The starting design is a 91-residue helical minibinder that lays its first, third and fourth helices against its target, a bacteriophage HK97-gp10 tail component from Paenibacillus.

Target sequence: MNGFDPIILLNLRIALLTALESAEEFVGETKGLTQAIGKIVGKCILSELEKSNQVMKENKMWVNDIPLRGYRYRYLLQGRRGEHEATEADINLHLGIVQRTLEHKISKCK

Starting binder: SSEEERILREQLAAAKKAAKRIIKILEEDDPDIAAILREYKDPDEREFAESVLERHKEAKKMARSDDPEERERGRRKVARIINFANAVAAD

Predicted starting complex, target first:
């Protein structure tokens, strides 16, 4: 699968936005281990969102960070407007990138 | 420091192990959370499992509200809790 598929980039972006909201919610509502995990996961998601910003810009894409409903988002692709709705399966497919980034960042802290 | 890294790795490993065990439980309609938590011997695993399971239970309660807007907020919250658990459990 090539990394140039717009749908893959949209699903990845939506997965990251959803995961960030999830991590922020957990941080605000928890304490102890869960809160610490949420903060670390949130930092990794922010790092991946920054990479996503660059990839989106390079492909003349933009995703409105505010969903219309659920996992449905407005986007632009090379000037053309659209809407895309990710499934939970699409989102979960991309969550491994957050974990791999987390493992990488922990290794670099030594 | 390497001590901070070791502690963080241990905590993440505990959270990951707990998340993997409870993901299937999050699909159940009314799990016996107290019984599930008694099976955890590692306190870090138990703490993480408890945080996720109790918050999931509260979100499901919202998802059954008579108020349509609260129902939708609850459904979204259930999805976010599952998403978080999956992110922690992911390989």
């Amino acid at each position: 699968m090539n990394g140039f598929d717009p749908i893959i980039l949209l699903n990845l972006r939506i997965a990251l936005l959803t995961a960030l909201e999830s991590a922020e919610e957990f941080v605000g509502e928890t304490k102890g281990l869960t809160q610490a995990i949420g903060k670390i996961v949130g930092k990794c998601i922010l790092s991946e969102l920054e990479k996503s910003n660059q990839v989106m810009k390079e492909n003349k894409m933009w995703v409105n960070d505010i969903p219309l409903r659920g996992y449905r988002y407005r986007y632009l692709l090379q000037g053309r407007r659209g809407e895309h709705e990710a499934t939970e399966a699409d989102i979960n497919l991309h969550l491994g990138i957050v974990q791999r980034t987390l493992e990488h960042k922990i290794s670099k802290c030594k | 420091s390497s001590e901070e890294e070791r502690i963080l790795r241990e905590q993440l490993a505990a959270a990951k192990k707990a998340a993997k065990r409870i993901i299937k439980i999050l699909e159940e309609d009314d799990p016996d959370i107290a019984a599930i938590l008694r099976e955890y011997k590692d306190p870090d695993e138990r703490e993480f499992a408890e945080s996720v399971l109790e918050r999931h239970k509260e979100a499901k309660k919202m998802a059954r509200s008579d108020d349509p807007e609260e129902r939708e907020r609850g459904r979204r919250k259930v999805a976010r809790i599952i998403n978080f658990a999956n992110a922690v459990a992911a390989d």

The binder's Phe84 sits among target Ser22, Ala23, Phe26 and Gly38, while its Arg55, Lys77 and Arg80 form salt bridges along an acidic stripe of target Glu21, Glu25 and Glu29. All structures and outcomes here are computed predictions, untested by experiment. Each variant is built on and compared with the template, the best design so far.

What happens with Asp91→Leu at the binder's tip? It is predicted to impair binding severely. The aspartate only grazes target Gly96, Gln99 and Arg100, yet with leucine the binder cannot be placed reliably. Those faint contacts don't explain the loss.

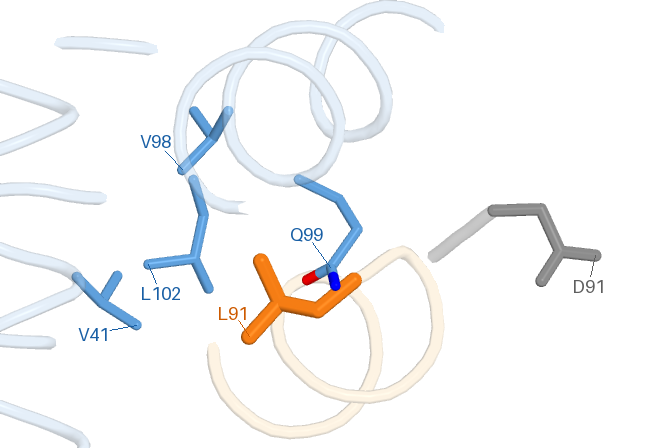
Asp91→Leu overlaid on the template's pose near target Val41, Gln99 and Leu102, with the old side chain gray, the new one orange and target residues blue. These views use one predicted model apiece and draw its polar contacts as dashes; the description keeps to bonds found in a majority of the models.

How do Ala79→Trp and Val88→Tyr fare together? Predicted binding is again greatly impaired. The original residues lightly brush the target, Ala79 at Tyr71 and Val88 at Ile37 and Gln99, and the variant has no dependable pose. One or both rings may be too bulky.

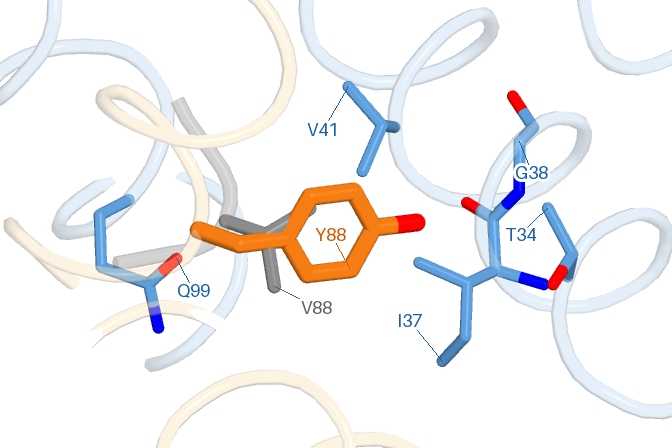
Val88→Tyr overlaid on the template's pose, beside target Ile37, Gly38, Val41 and Gln99.

What about Ala87→Leu on the fourth helix? This change is predicted to improve binding greatly. Alanine scarcely reaches target Leu95 and Gln99, whereas leucine nestles against target Val41, Leu95 and Val98, probably burying hydrophobic surface that a methyl group cannot cover. The variant becomes the template.

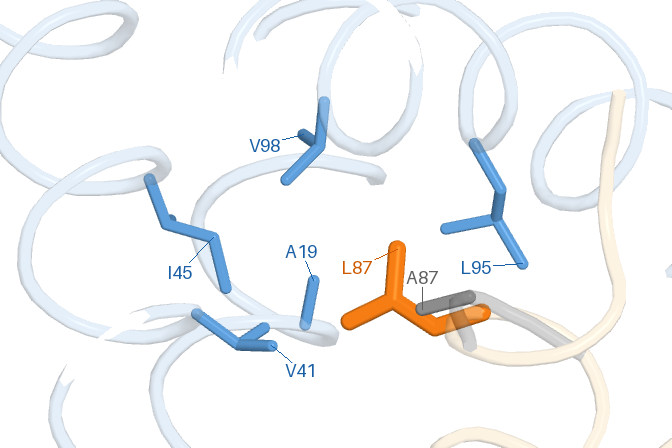
Ala87→Leu among target Ala19, Val41, Leu95 and Val98.

What comes of pairing Ile36→Val with Arg80→Asn? The pair is predicted to improve binding, and both changes are kept. Position 36, on the second helix, makes no lasting target contact either way. At position 80, hydrogen bonds replace the salt bridges to target Glu21 and Glu25, while binder Arg76 picks up a salt bridge to Glu21 and a hydrogen bond to the target's Gly70 backbone. The shorter asparagine may make room for Arg76, though neither change is tested alone.

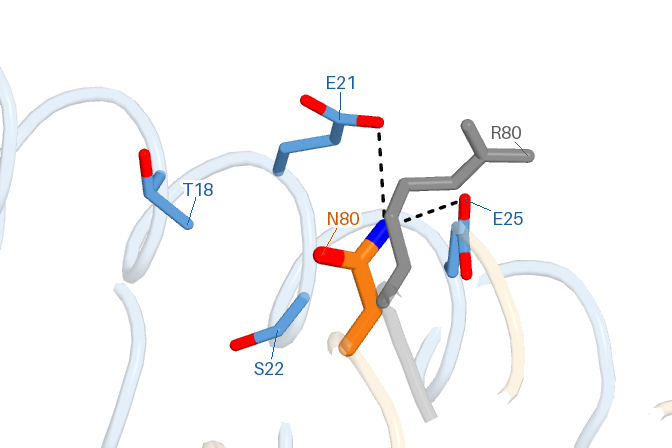
Arg80→Asn facing target Glu21, Ser22 and Glu25.

Where do Arg6→Pro, Arg9→Ala and Arg55→Gly lead? Together they are predicted to impair binding. Binder positions 6 and 9 stay near target Cys109, but position 55 loses its contact with target Phe26 and its salt bridge to Glu29. Proline and glycine also tend to destabilize helices, so several causes are plausible.

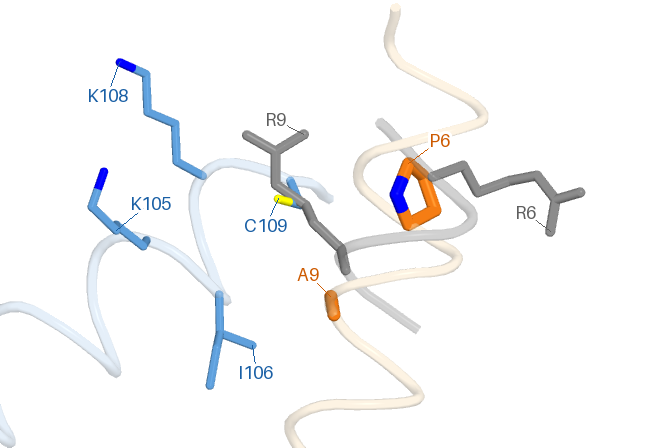
Arg9→Ala and Arg6→Pro near target Lys108 and Cys109.

What does a charge reversal, Arg76→Glu, do? Modelled binding is sharply impaired. The salt bridge to target Glu21 and the hydrogen bond to target Gly70 vanish, and binder Asn80 lets go of Glu21 too. Repulsion between the two glutamates is a likely reason.

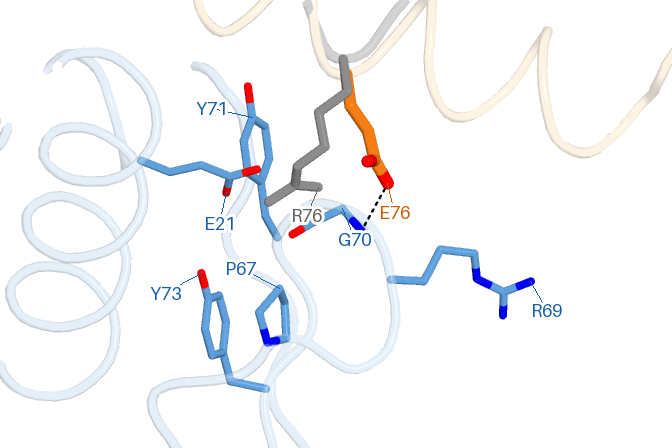
Arg76→Glu beside target Glu21, Gly70 and Tyr71.

How about Glu5→Tyr, Phe84→Tyr and Ala90→Gly? The prediction is impaired binding. Tyr5 gains a contact with target Cys109, but Tyr84 loses target Gly38, and Gly90 loosens the contact with target Gln99. A hydroxyl may be unwelcome in the largely nonpolar site around position 84, although this variant cannot isolate that effect.

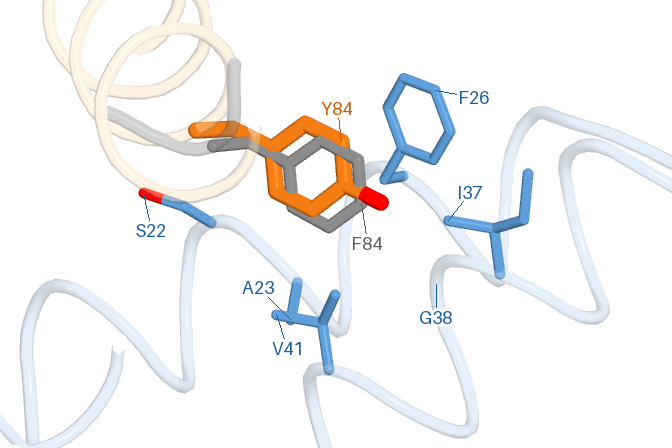
Phe84→Tyr among target Ser22, Ala23, Phe26, Gly38 and Val41.

What if Ile81→Val, Ala90→Gly and Asp91→Leu come together? Binding is predicted to improve, and all three enter the template. Val81 rests against target Phe26, where the template's isoleucine makes no steady contact, and Leu91 reaches the hydrophobic target residues Leu102 and Ile106. The same leucine fares badly alone in the starting design, so context matters. Perhaps the neighboring glycine lets the tip turn toward this patch, though earlier changes could also contribute.

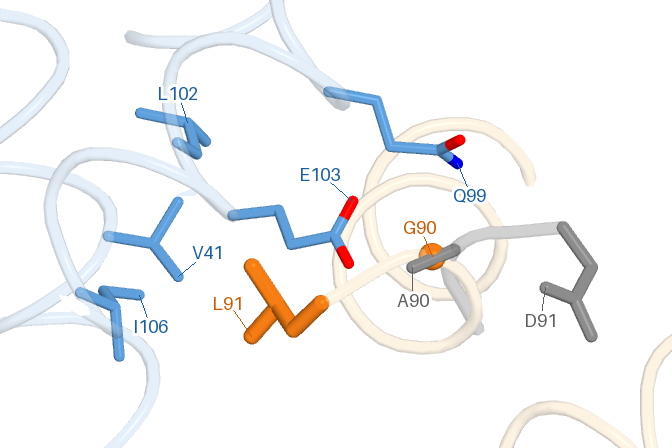
Asp91→Leu and Ala90→Gly near target Gln99, Leu102 and Ile106, with the old binder laid onto the new pose.

What follows from Glu5→Ser with Leu87→Ala? The pair is predicted to impair binding heavily. Glu5 has only glancing contacts with target Cys109 and Lys110 to lose. Leu87, however, now lies against target Ala19 and Gln99, and alanine holds neither. Given the earlier single change at 87, the missing leucine is the likelier cause.

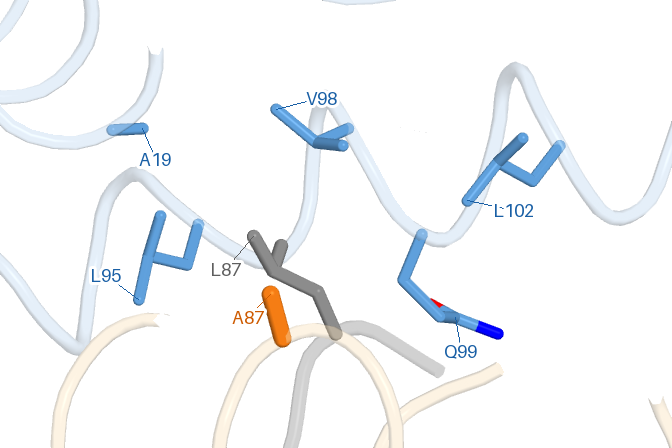
Leu87→Ala near target Ala19, Leu95, Val98 and Gln99.

How does the design respond to Leu8→Ala and Leu91→Arg? Predicted binding is about the same. Ala8 keeps just a trace of the contact with target Ile40, and Arg91 leaves target Leu102 and Ile106. Meanwhile binder Leu12 takes up Ile106 and binder Lys16 forms a salt bridge with target Glu103, which may compensate. The template stays.

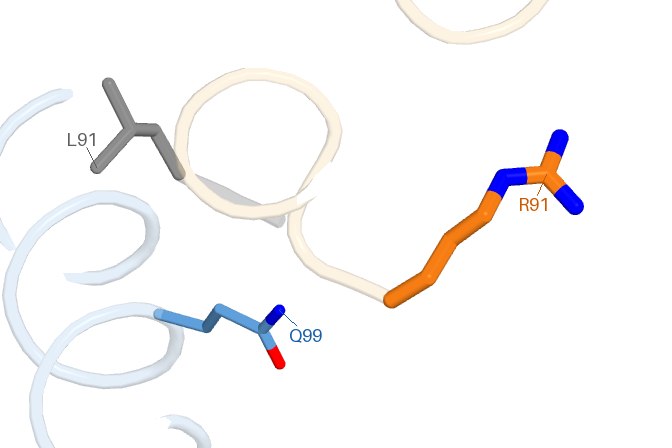
Leu91→Arg beside target Gln99, with the old binder laid onto the new pose.

And Phe48→Tyr on the third helix? It leaves predicted binding essentially unchanged and is not kept. The ring trades target Leu33 and Thr34 for Phe26, and binder Glu47 replaces binder Ser51 as a hydrogen-bond partner of Thr34. The gains and losses seem to cancel.

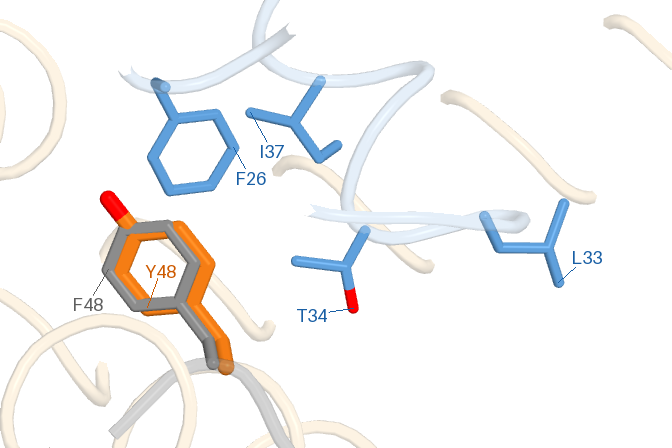
Phe48→Tyr near target Phe26, Leu33 and Thr34.

What do Asn80→Ser, Leu87→Arg and Gly90→His do together? They are predicted to impair binding drastically. No trustworthy pose emerges, so the new contacts are unknown. The variant shortens a hydrogen-bonding residue at 80 and puts a charge in a mostly hydrophobic site at 87. Either could be costly, as could losing the flexible glycine.

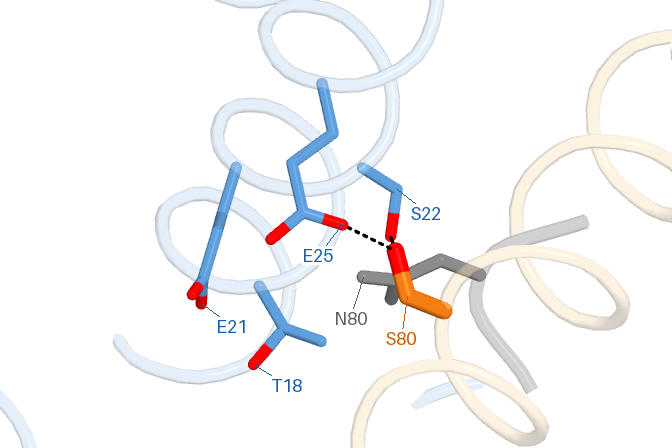
Asn80→Ser, one of this variant's three changes, with target Glu21, Ser22 and Glu25.

What does Asn80→Ser do alone? It, too, is predicted to impair binding greatly. Serine retains hydrogen bonds to target Ser22 and Glu25, but loses the one to Glu21, along with asparagine's close fit against all three. Polarity apparently isn't enough without the reach.

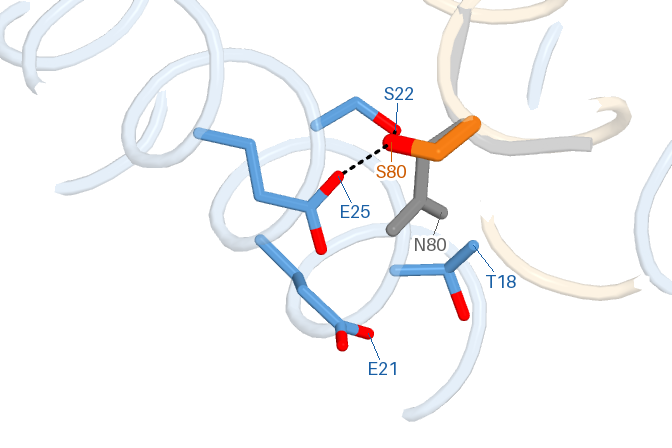
Asn80→Ser opposite target Thr18, Glu21, Ser22 and Glu25.

How does Leu91→His compare? Expected binding holds level, and the template keeps its leucine. Histidine leaves target Leu102 and Ile106 and merely skims Gln99 and Glu103. As in the Arg91 variant, binder Leu12 and Lys16 engage target Ile106 and Glu103, possibly making up the difference.

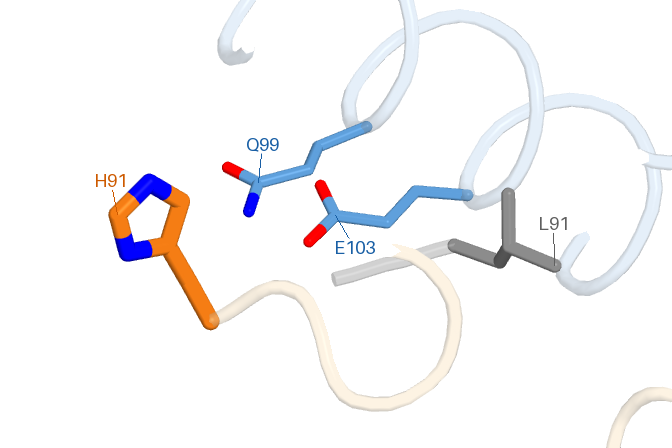
Leu91→His near target Gln99 and Glu103, with the old binder laid onto the new pose.

What is the effect of Lys77→Met? Predicted binding hardly moves, and the change is not adopted. Methionine gives up salt bridges to target Glu25 and Glu29, while binder Arg76 settles against target Glu21. Salt bridges exposed to water often contribute little, which may be the case here.

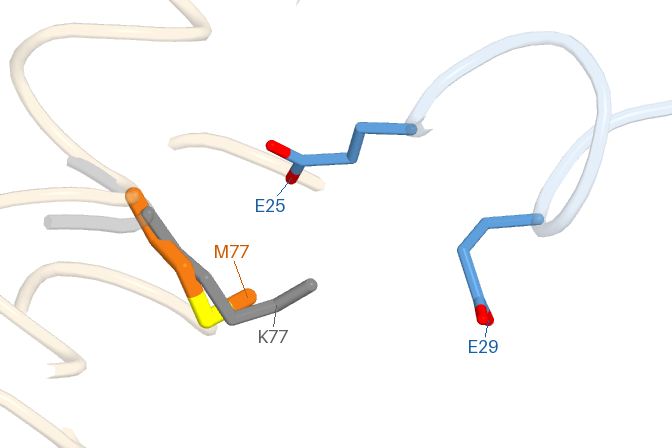
Lys77→Met beside target Glu25 and Glu29.

What about Leu87→Phe? The change is predicted to impair binding. The ring loses leucine's contact with target Ala19 but meets Val41, Val98, Gln99 and Leu102, with a backbone hydrogen bond to Gln99. These added contacts don't explain the decline, though the rigid ring may fit with some strain.

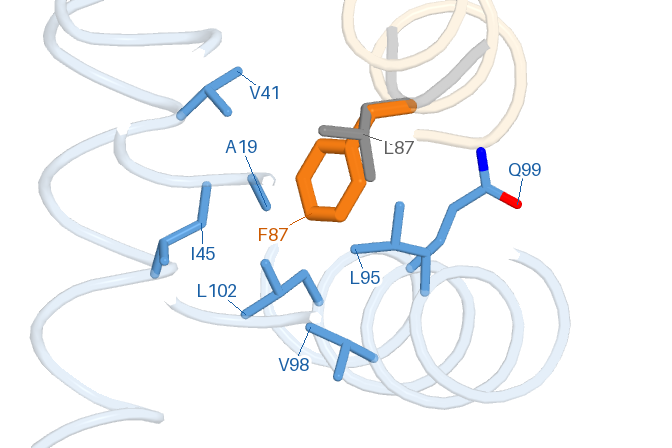
Leu87→Phe among target Ala19, Val41, Val98, Gln99 and Leu102.

The best design overall carries Ile36→Val, Arg80→Asn, Ile81→Val, Ala87→Leu, Ala90→Gly and Asp91→Leu. Its interface is confidently modelled, and it is predicted to bind far better than the start.

Final binder: SSEEERILREQLAAAKKAAKRIIKILEEDDPDIAAVLREYKDPDEREFAESVLERHKEAKKMARSDDPEERERGRRKVANVINFANLVAGL

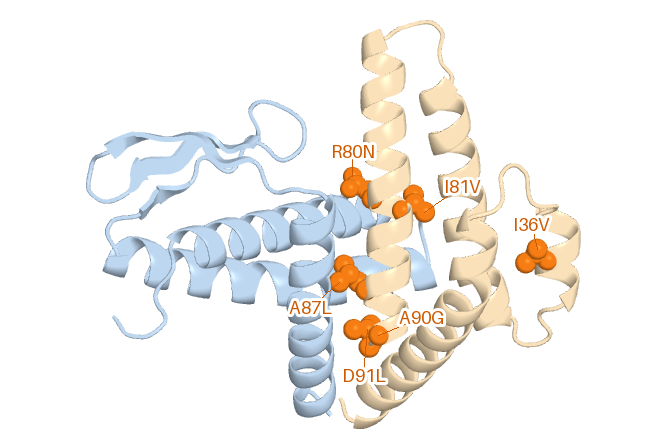
The final complex, with the target pale blue, the binder pale orange and the side chains that differ from the start as orange spheres.

The predictions favor a binder whose fourth helix serves two kinds of target surface. For the hydrophobic patch around target Ala19, Val41 and Val98, they prefer leucine at binder position 87: alanine seems too small and phenylalanine too bulky. For the polar stretch at target Glu21, Ser22 and Glu25, they prefer asparagine's amide at 80 and a positive arginine at 76.

Binder Phe84 and Arg55, both against target Phe26, look worth keeping, though each is changed only alongside other residues. Binder positions 48, 77 and 91 are more forgiving in the final design. The predictions argue against an acid at 76 or serine at 80 and, less certainly, against a charge at 87, large rings at 79 and 88, and proline or glycine within the first and third helices.